# Shaping a nanobody against an Acetobacter Panacea domain

An aspartate on one helix of the target sits among polar nanobody side chains, with a methionine and a cluster of aromatic rings nearby. The target is an antitoxin SocA-like Panacea domain-containing protein from Acetobacter, possibly just one domain of it. Every structure and binding effect described here is computed, and nothing has been measured.

Target sequence: MADVKEVAKWFLAAVDRQSGEAITHLKLQKLIYYAQAWYLALEKQALFPDHLEAWAHGPVCRAVYETYRDYGWDALPAPDDGIDLLQCEIDHLEMVMDAYGDMSAKKLEHLTHREEPWMEARGDLPAEARCNKKISQSTMASFYTQVYQSAQADG

Starting nanobody: QVQLQESGGGLVQAGGSLRLSCTTSGLSYTPNTRSWFRQAPGEEREFVGAIRWIIGNTDYADSVKGRFTISRDNAKNTFYLQMNSLKTEDTAVYYCAARKYRRISRERKYEYWGQGTQVTVSS

This is the structural model for those sequences.
Amino acid sequence: MADVKEVAKWFLAAVDRQSGEAITHLKLQKLIYYAQAWYLALEKQALFPDHLEAWAHGPVCRAVYETYRDYGWDALPAPDDGIDLLQCEIDHLEMVMDAYGDMSAKKLEHLTHREEPWMEARGDLPAEARCNKKISQSTMASFYTQVYQSAQADG
Amino acid sequence: QVQLQESGGGLVQAGGSLRLSCTTSGLSYTPNTRSWFRQAPGEEREFVGAIRWIIGNTDYADSVKGRFTISRDNAKNTFYLQMNSLKTEDTAVYYCAARKYRRISRERKYEYWGQGTQVTVSS
């Protein structure tokens, strides 16, 4: 399994800062969520051992939150050290970045709010309610497997 | 070995419809981005539209929005370009392409290309 902090650093390094692109904590958390979700669906195992919690603004990994909380809403910096990931893990993160990386943090938040894994963990809670319930990995695996199998754009 | 093969090109009258297919071999859910490009004589190759294989979302060039639709069939490893309300300016050689996840370089190079299929729209 990968260290989720190395996954976070990979996404921070992937941002093309010389073109003026930036990444916020909110966007980083959504990319980390989709990295785990699609690994569970496609590789049938967790990418990292940490759980995602169903916070009001979408899924959050607490370990990553604690690492970057002091930046608030500001852009996150590029990592200043090496990244320790296997090539198969990097290949997966590149796919996630290709699929989701052009979406805004708000678009990604909205997307997670309409998907079963986050909704299931929230239950009947109001949209703005504080919540730290764990998002079910089995629901993540089954939901995104169904998305992959049913993705015929001709609807 | 990865191979892409277009089919379905031909001659069609303006206002008509045509569906192109691109069958891929040696691919599964990666490369994630699959696209259609076109090139008219004397012009540069232009982007038509793309589909993200995993999630199924699509993007289109402004010139074709509302008229062209991209879809896929995972079981057949095939994606399609449905072209409606065709205009004479849609006449071109149409190519399917796929790219690997080279986001870090910010170059959107497509690594795999088909040989092209001619679409001719007559007035």
């Amino acid at each position: 399994m990968a260290d989720v902090k190395e996954v976070a650093k990979w996404f921070l390094a992937a941002v093309d800062r010389q073109s003026g692109e930036a990444i916020t904590h909110l966007k980083l958390q959504k990319l980390i969520y989709y990295a785990q979700a699609w690994y569970l669906a496609l590789e049938k195992q967790a990418l990292f051992p940490d759980h995602l919690e169903a916070w009001a603004h979408g899924p959050v990994c607490r370990a990553v939150y604690e690492t970057y909380r002091d930046y608030g809403w500001d852009a996150l910096p590029a990592p200043d050290d090496g990244i320790d990931l296997l090539q198969c893990e990097i290949d997966h993160l590149e796919m996630v970045m290709d699929a989701y990386g052009d979406m805004s943090a708000k678009k990604l938040e909205h997307l997670t709010h309409r998907e079963e894994p986050w909704m299931e963990a929230r239950g009947d809670l109001p949209a703005e309610a504080r919540c730290n319930k764990k998002i079910s990995q089995s629901t993540m695996a089954s939901f995104y497997t169904q998305v992959y199998q049913s993705a015929q754009a001709d609807g | 070995q990865v191979q892409l093969q277009e089919s379905g090109g031909g001659l069609v009258q303006a206002g008509g419809s045509l569906r192109l297919s691109c069958t891929t071999s040696g691919l599964s859910y990666t490369p994630n981005t699959r696209s259609w490009f076109r090139q008219a004589p004397g012009e540069e190759r232009e982007f038509v539209g793309a589909i993200r294989w995993i999630i199924g979302n699509t993007d289109y060039a402004d010139s074709v929005k509302g008229r062209f639709t991209i879809s896929r069939d995972n079981a057949k490893n095939t994606f399609y370009l449905q072209m409606n309300s065709l205009k004479t300016e849609d006449t071109a050689v149409y190519y399917c392409a796929a790219r690997k996840y080279r986001r870090i370089s910010r170059e959107r190079k497509y690594e795999y290309w088909g040989q092209g299929t001619q679409v001719t729209v007559s007035s």

Numbering runs sequentially along each chain, with no antibody scheme, and residues belong to the nanobody unless assigned to the target. The aspartate is the target's Asp98. Each variant is built on the baseline, the best design so far, and compared with it.

## 1. Ile51Thr and Arg99Lys

Ile51 in CDR2 grazes the target's Ala153, and Arg99 in CDR3 forms a salt bridge with its Asp98. What follows from a polar threonine at one position and a different positive group at the other?

The variant scores far below the baseline and is dropped. No reliable pose emerges, so neither replacement can be singled out.

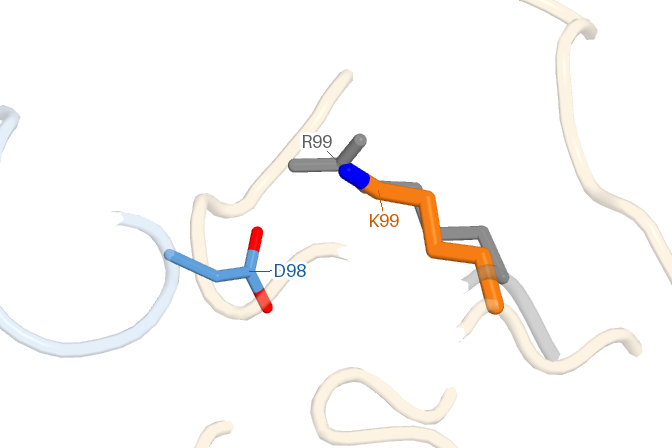
Arg99Lys, laid onto the earlier pose near target Asp98, with the old side chain gray, the new one orange and the target blue. These views use one predicted model apiece and draw its polar contacts as dashes; the description keeps to bonds found in a majority of the models.

## 2. Asn32Ala and Arg34Leu

In CDR1, Asn32 rests on the target's Met95 and hydrogen-bonds to its Asp98, while Arg34 has no lasting target contact. How does the loop fare when both become nonpolar?

The pair is computed to be unfavorable and is set aside. The pose is uncertain, although alanine necessarily gives up the side-chain hydrogen bond.

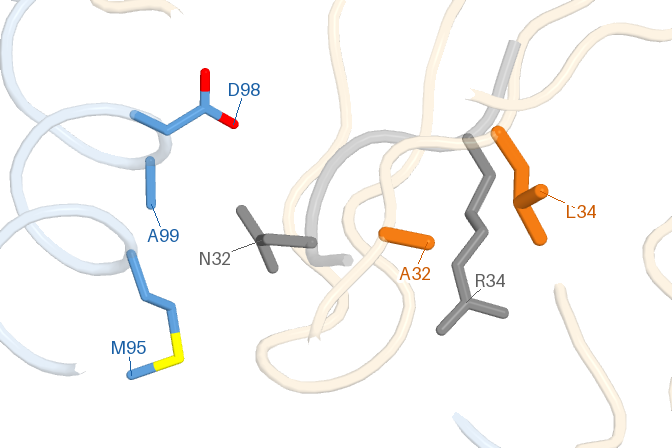
Asn32Ala and Arg34Leu, with target Met95, Asp98 and Ala99.

## 3. Ile54Leu and Arg103Trp

Ile54 in CDR2 packs against the target's Trp38, Met95 and Tyr148. Arg103 in CDR3 only brushes its Ala14, Glu21 and Asp102. What happens when one branch moves and a charge gives way to a ring?

This variant scores far above the starting design and becomes the baseline. Leu54 keeps the target's Trp38 and Met95. Trp103 lies against the target's Trp10, Glu94 and Met97, hydrogen-bonding to its Asp98 and, through the backbone, its Glu94. The broad indole plausibly covers surface that arginine left unused, though the replacements arrive together. The gain comes despite Arg52 and Arg99 losing their salt bridges.

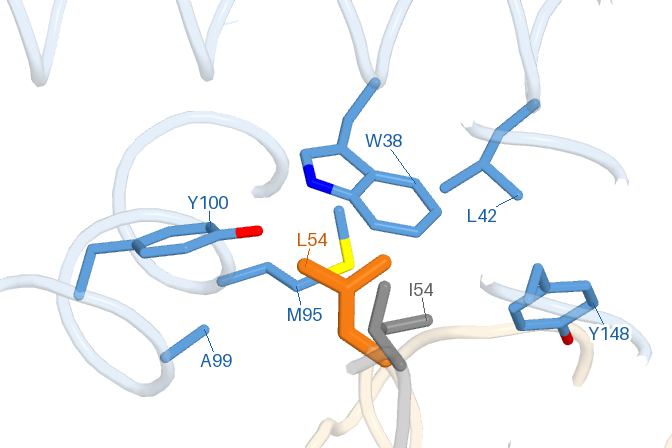
Ile54Leu, with target Trp38, Met95 and Tyr148 among its neighbors.

## 4. Thr30Asp and Lys100Pro

Thr30 in CDR1 leans on the target's Met95, and Lys100 in CDR3 pairs with its Asp91. What do an added acid and a rigid proline do here?

They are predicted to be strongly deleterious, and the baseline stands. There is no dependable pose to inspect. Both make the nanobody more negative opposite an acidic helix, and proline may also distort CDR3.

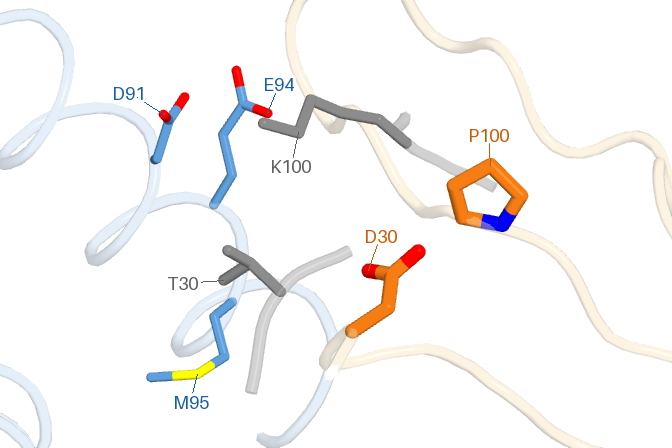
Thr30Asp and Lys100Pro, with target Asp91, Glu94 and Met95.

## 5. Thr30Lys

Suppose Thr30, still against the target's Met95, takes a positive charge. How does that compare?

The replacement is computed to be highly unfavorable and is not kept. Lys30 finds no steady partner, and neighboring Tyr29 loses its packing on the target's Leu42. In this loop arrangement, lysine seems to surrender packing for little return.

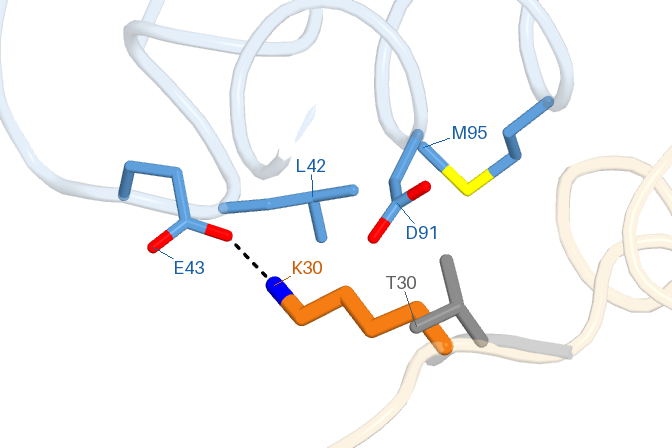
Thr30Lys, with target Leu42, Glu43, Asp91 and Met95.

## 6. Asn32Ala and Trp103Arg

Asn32 now packs on the target's Met95 and Asp98, while Trp103 spans its Trp10, Glu94 and Met97. What comes of trimming the first and restoring arginine at the second?

The variant scores far below the baseline and is discarded. Ala32 retains only the target's Asp98, Arg103 holds nothing steadily, and Arg102 loses a salt bridge to the target's Asp91. A loosened CDR3 is a likely contributor, but either replacement may carry part of the cost.

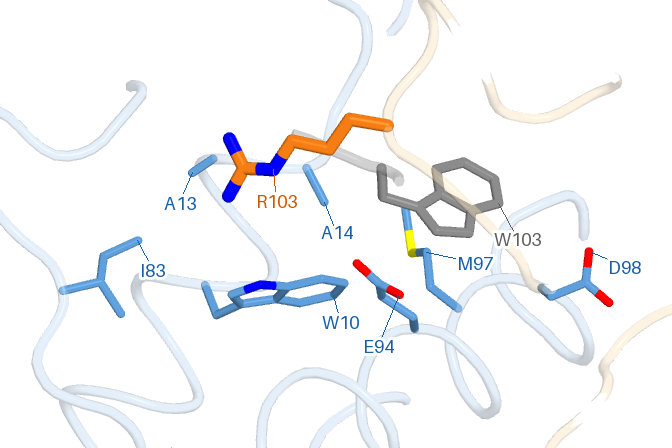
Trp103Arg, with target Trp10, Glu94, Met97 and Asp98.

## 7. Thr30His and Gly56Tyr

Thr30 contacts the target's Met95, and Gly56 in CDR2 just reaches its Ala151. What is the effect of a ring at each position?

The predicted effect is strongly deleterious, leaving the baseline unchanged. Without a trustworthy pose, crowding or the loss of glycine's flexibility can only be guessed at.

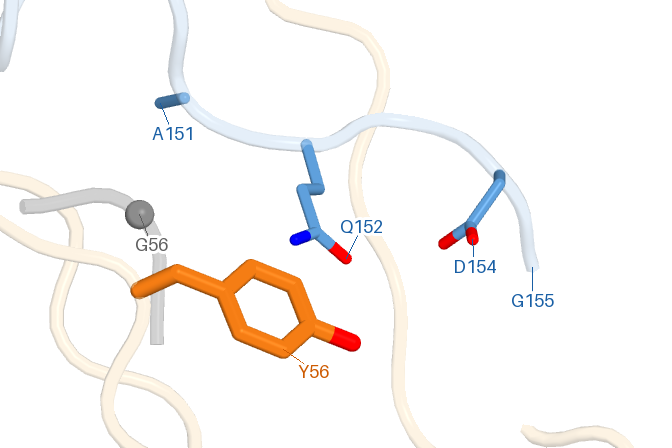
Gly56Tyr, with target Ala151, Gln152, Asp154 and Gly155.

## 8. Trp53Val

Trp53 in CDR2 both packs against and hydrogen-bonds to the target's Tyr148. How does a much smaller valine do in its place?

It is computed to be favorable, and Val53 joins the baseline. Valine hardly reaches that tyrosine, but Asn57 gains a hydrogen bond to the backbone of the target's Ala99. Removing bulk may let CDR2 settle better, so a visible contact need not be a helpful one.

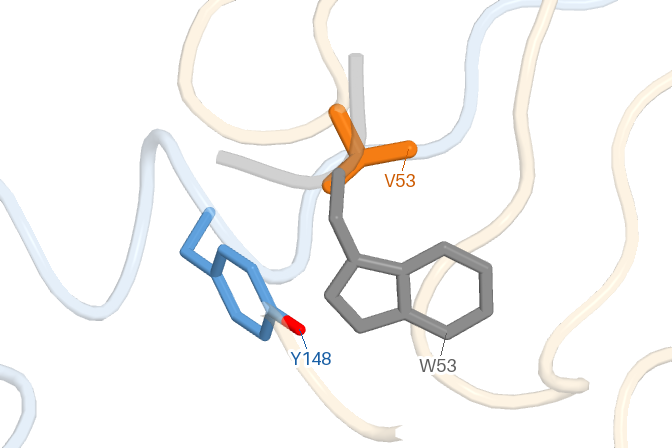
Trp53Val, beside target Tyr148.

## 9. Trp103Arg

Trp103 still covers the target's Trp10, Glu94 and Met97 and hydrogen-bonds to its Asp98. What does arginine do as the only replacement?

It scores below the baseline, so tryptophan stays. Arg103 forms a salt bridge with the target's Glu21 and touches its Met97, but leaves its Trp10 and Glu94. This isolates a predicted preference for tryptophan, probably because broad packing is worth more here than an ion pair.

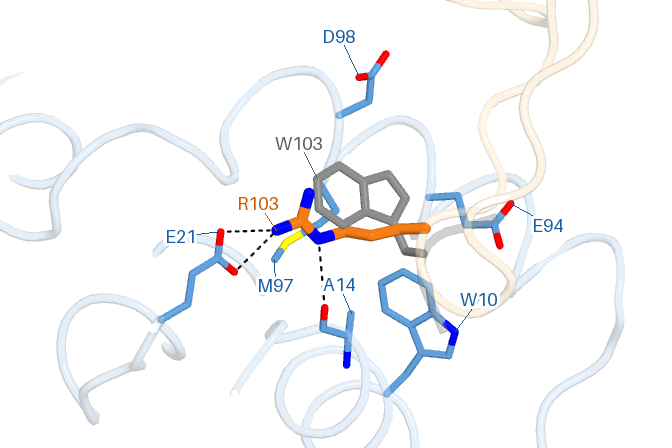
Trp103Arg, with target Trp10, Glu21, Glu94 and Met97.

## 10. Thr30Lys and Trp103Arg

Thr30 now barely meets the target's Met95, while Trp103 keeps its place by the target's Trp10, Glu94 and Met97. What do two added positive charges bring to this acidic surface?

Together they are predicted to be deleterious and are not retained. Lys30 pairs with the target's Glu43, and Arg103 packs on its Trp10 and Ala14. However, Arg106 loses hydrogen bonds to the backbone of the target's Ala14 and Val15. The new salt bridge apparently cannot offset the disturbance in CDR3.

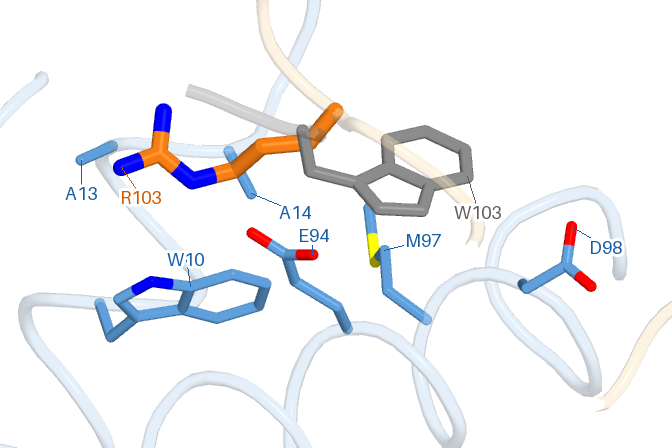
Trp103Arg, with target Trp10, Ala14, Glu94 and Met97.

## 11. Tyr29Glu

Tyr29 in CDR1 lies against the target's Leu42, Met95 and Tyr148 and hydrogen-bonds to its Glu43. How does the interface respond to glutamate?

The variant scores below the baseline and is dropped. The pose shifts, Glu29 has no stable contact, and Asn32 loses its packing. A carboxylate is probably a poor match for nonpolar surface bordered by another acid.

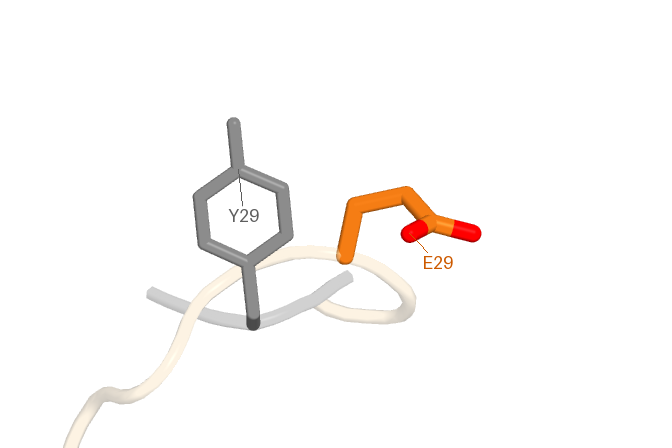
Tyr29Glu, with the old binder laid onto the new pose and no target residue close enough to draw.

## 12. Leu54Tyr

Leu54 sits among the target's Trp38, Met95 and Ala99. What happens when it becomes an aromatic residue with a hydroxyl?

Tyrosine is computed to be highly unfavorable, and leucine remains. Tyr54 reaches the target's Trp38, Leu42, Met95 and Tyr148, but Asn57 and Trp103 lose their hydrogen bonds to its Ala99 and Asp98, respectively. The larger ring may fit only by unsettling the surrounding interface.

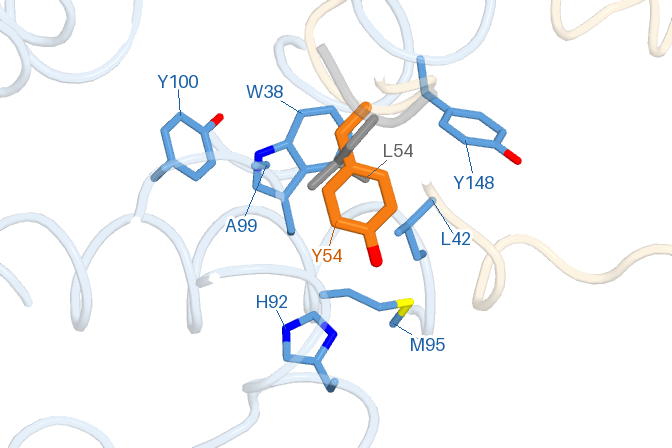
Leu54Tyr, with target Trp38, Leu42, Met95 and Tyr148.

## 13. Leu54Pro and Gly56Val

Leu54 occupies that same hollow, and Gly56 skims the target's Gln152. What results from restricting the CDR2 backbone at both positions?

This variant falls far below the baseline in score and is discarded. In a shifted pose, Pro54 touches the target's Leu42, Met95 and Tyr148 but leaves its Trp38, while Val56 meets its Tyr148 and Ala151. Tyr29 also loses contacts. Either replacement could be reshaping the loop.

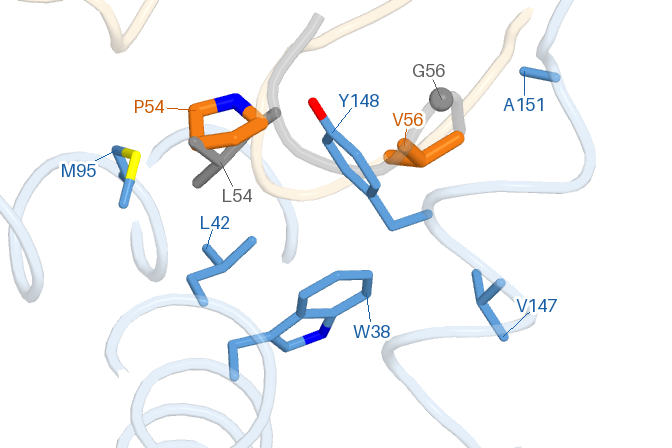
Leu54Pro and Gly56Val, with the old binder laid onto the new pose near target Trp38, Met95, Tyr148 and Ala151.

## 14. Thr30Lys and Pro31Gly

Thr30 only grazes the target's Met95, and Pro31 has no steady partner. How does lysine fare with a flexible glycine next door?

The pair is predicted to be beneficial and enters the baseline. The pose shifts, and the backbone of Lys30 hydrogen-bonds to the target's Tyr148, while Gly31 lightly touches its Met95 and Asp98. Thr33 gains hydrogen bonds to the target's Asp98, and Tyr29 leaves its Leu42, Glu43 and Met95. Glycine may permit a loop shape that accommodates lysine, but it is never tested alone.

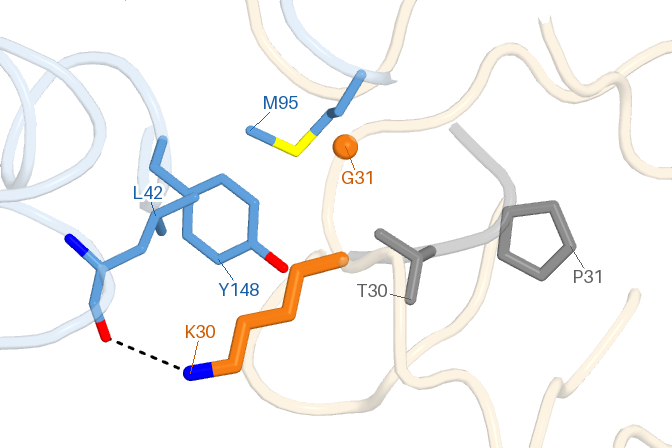
Thr30Lys and Pro31Gly, with target Leu42, Met95 and Tyr148.

## 15. Tyr101Phe and Arg106Phe

In CDR3, Tyr101 packs on the target's Met97 and Asp98 and hydrogen-bonds to its Ala14 backbone. Arg106 lies along the target's Ala14 to Asp16, bonding to the backbone of its Ala13 and Val15. What does phenylalanine do at both positions?

The variant is computed to be strongly unfavorable and is not kept. Phe101 retains only the target's Met97, and Phe106 has no lasting contact. Neither side chain can donate a hydrogen bond, which likely matters against this stretch of backbone, though their shares cannot be separated.

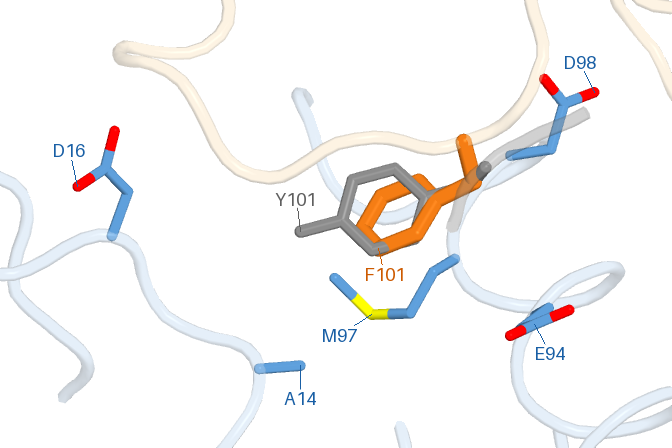
Tyr101Phe, with target Ala14, Met97 and Asp98.

## 16. Leu54Phe

Leu54 now contacts the target's Trp38, Met95, Ala99 and Tyr148. How does a ring without a hydroxyl compare?

Phenylalanine scores far below leucine, which stays. No convincing pose is found. Taken with Leu54Tyr, the result suggests that ring size or shape is the difficulty.

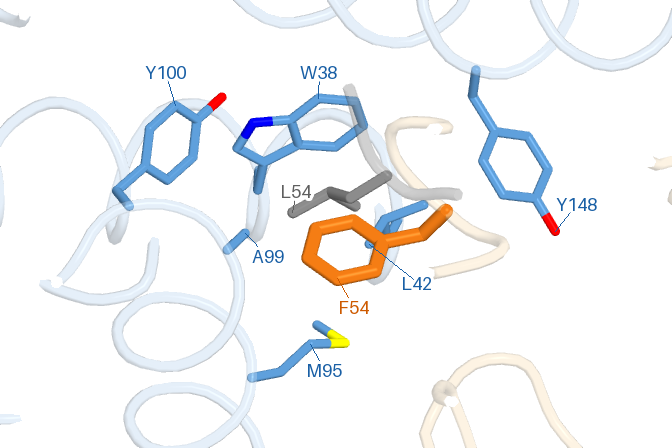
Leu54Phe, with target Trp38, Met95, Ala99 and Tyr148.

## 17. Tyr101Leu

Tyr101 links the target's Ala14 backbone to its Met97 and Asp98. What follows from leucine here, with Arg106 left in place?

The replacement is predicted to be strongly deleterious and is dropped. Leu101 still packs on the target's Met97 and Asp98, but the hydrogen bond is gone. The pose shifts, and framework Asn74 leaves the target's Tyr148. Tyrosine's reach and hydroxyl probably help hold the nanobody's orientation.

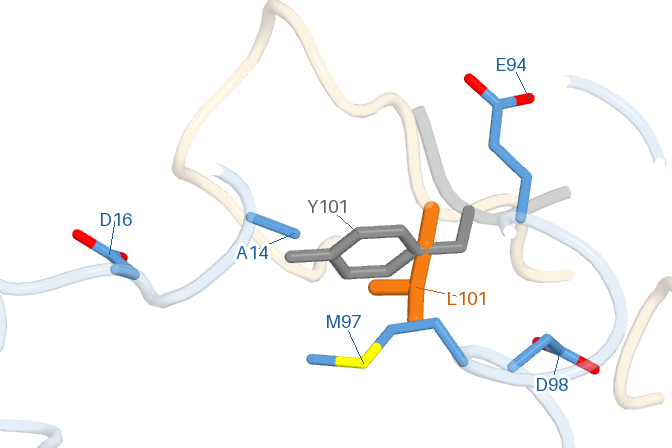
Tyr101Leu, with target Ala14, Met97 and Asp98.

## What the target wants

The best design is variant 14, carrying Thr30Lys, Pro31Gly, Trp53Val, Ile54Leu and Arg103Trp. It scores far above the starting nanobody, and its interface is predicted with confidence.

Final nanobody: QVQLQESGGGLVQAGGSLRLSCTTSGLSYKGNTRSWFRQAPGEEREFVGAIRVLIGNTDYADSVKGRFTISRDNAKNTFYLQMNSLKTEDTAVYYCAARKYRWISRERKYEYWGQGTQVTVSS

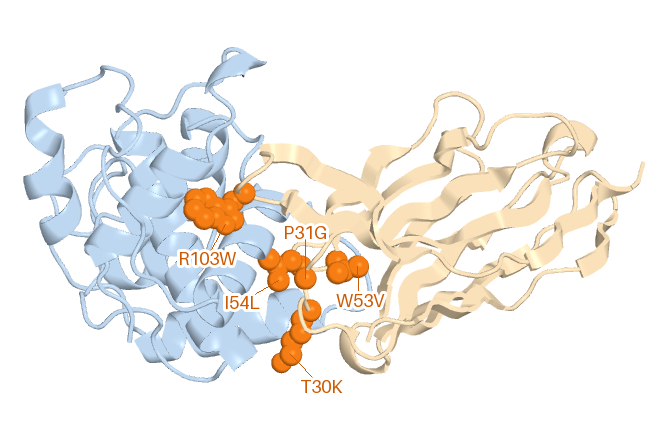
The final complex, with the target pale blue, the nanobody pale orange and the side chains that differ from the start as orange spheres.

The predictions favor two nonpolar anchors of different sizes. Position 54 suits a medium aliphatic side chain such as leucine, among the target's Trp38, Met95, Ala99 and Tyr148. Position 103 suits tryptophan, which ends up against the target's Trp10, Ala13, Ile83, Ile90 and Glu94.

Around these anchors, the models favor hydrogen-bond donors. Tyr101 and Arg106 engage the target's backbone from Ala13 to Val15, Thr33 and Arg99 meet its Asp98, and Arg52 pairs with its Asp102. Framework Arg72 and Asn74 hold the backbone around the target's Tyr148. Valine is preferred to tryptophan at 53, and lysine at 30 is favored only in the variant that also has glycine at 31.

The predictions argue against aromatic rings at 54, arginine at 103, leucine at 101 and glutamate at 29. Acid at 30 and larger residues at 56 also fare poorly, though only in combinations. Acidic as this site is, added positive charge alone is not predicted to improve binding.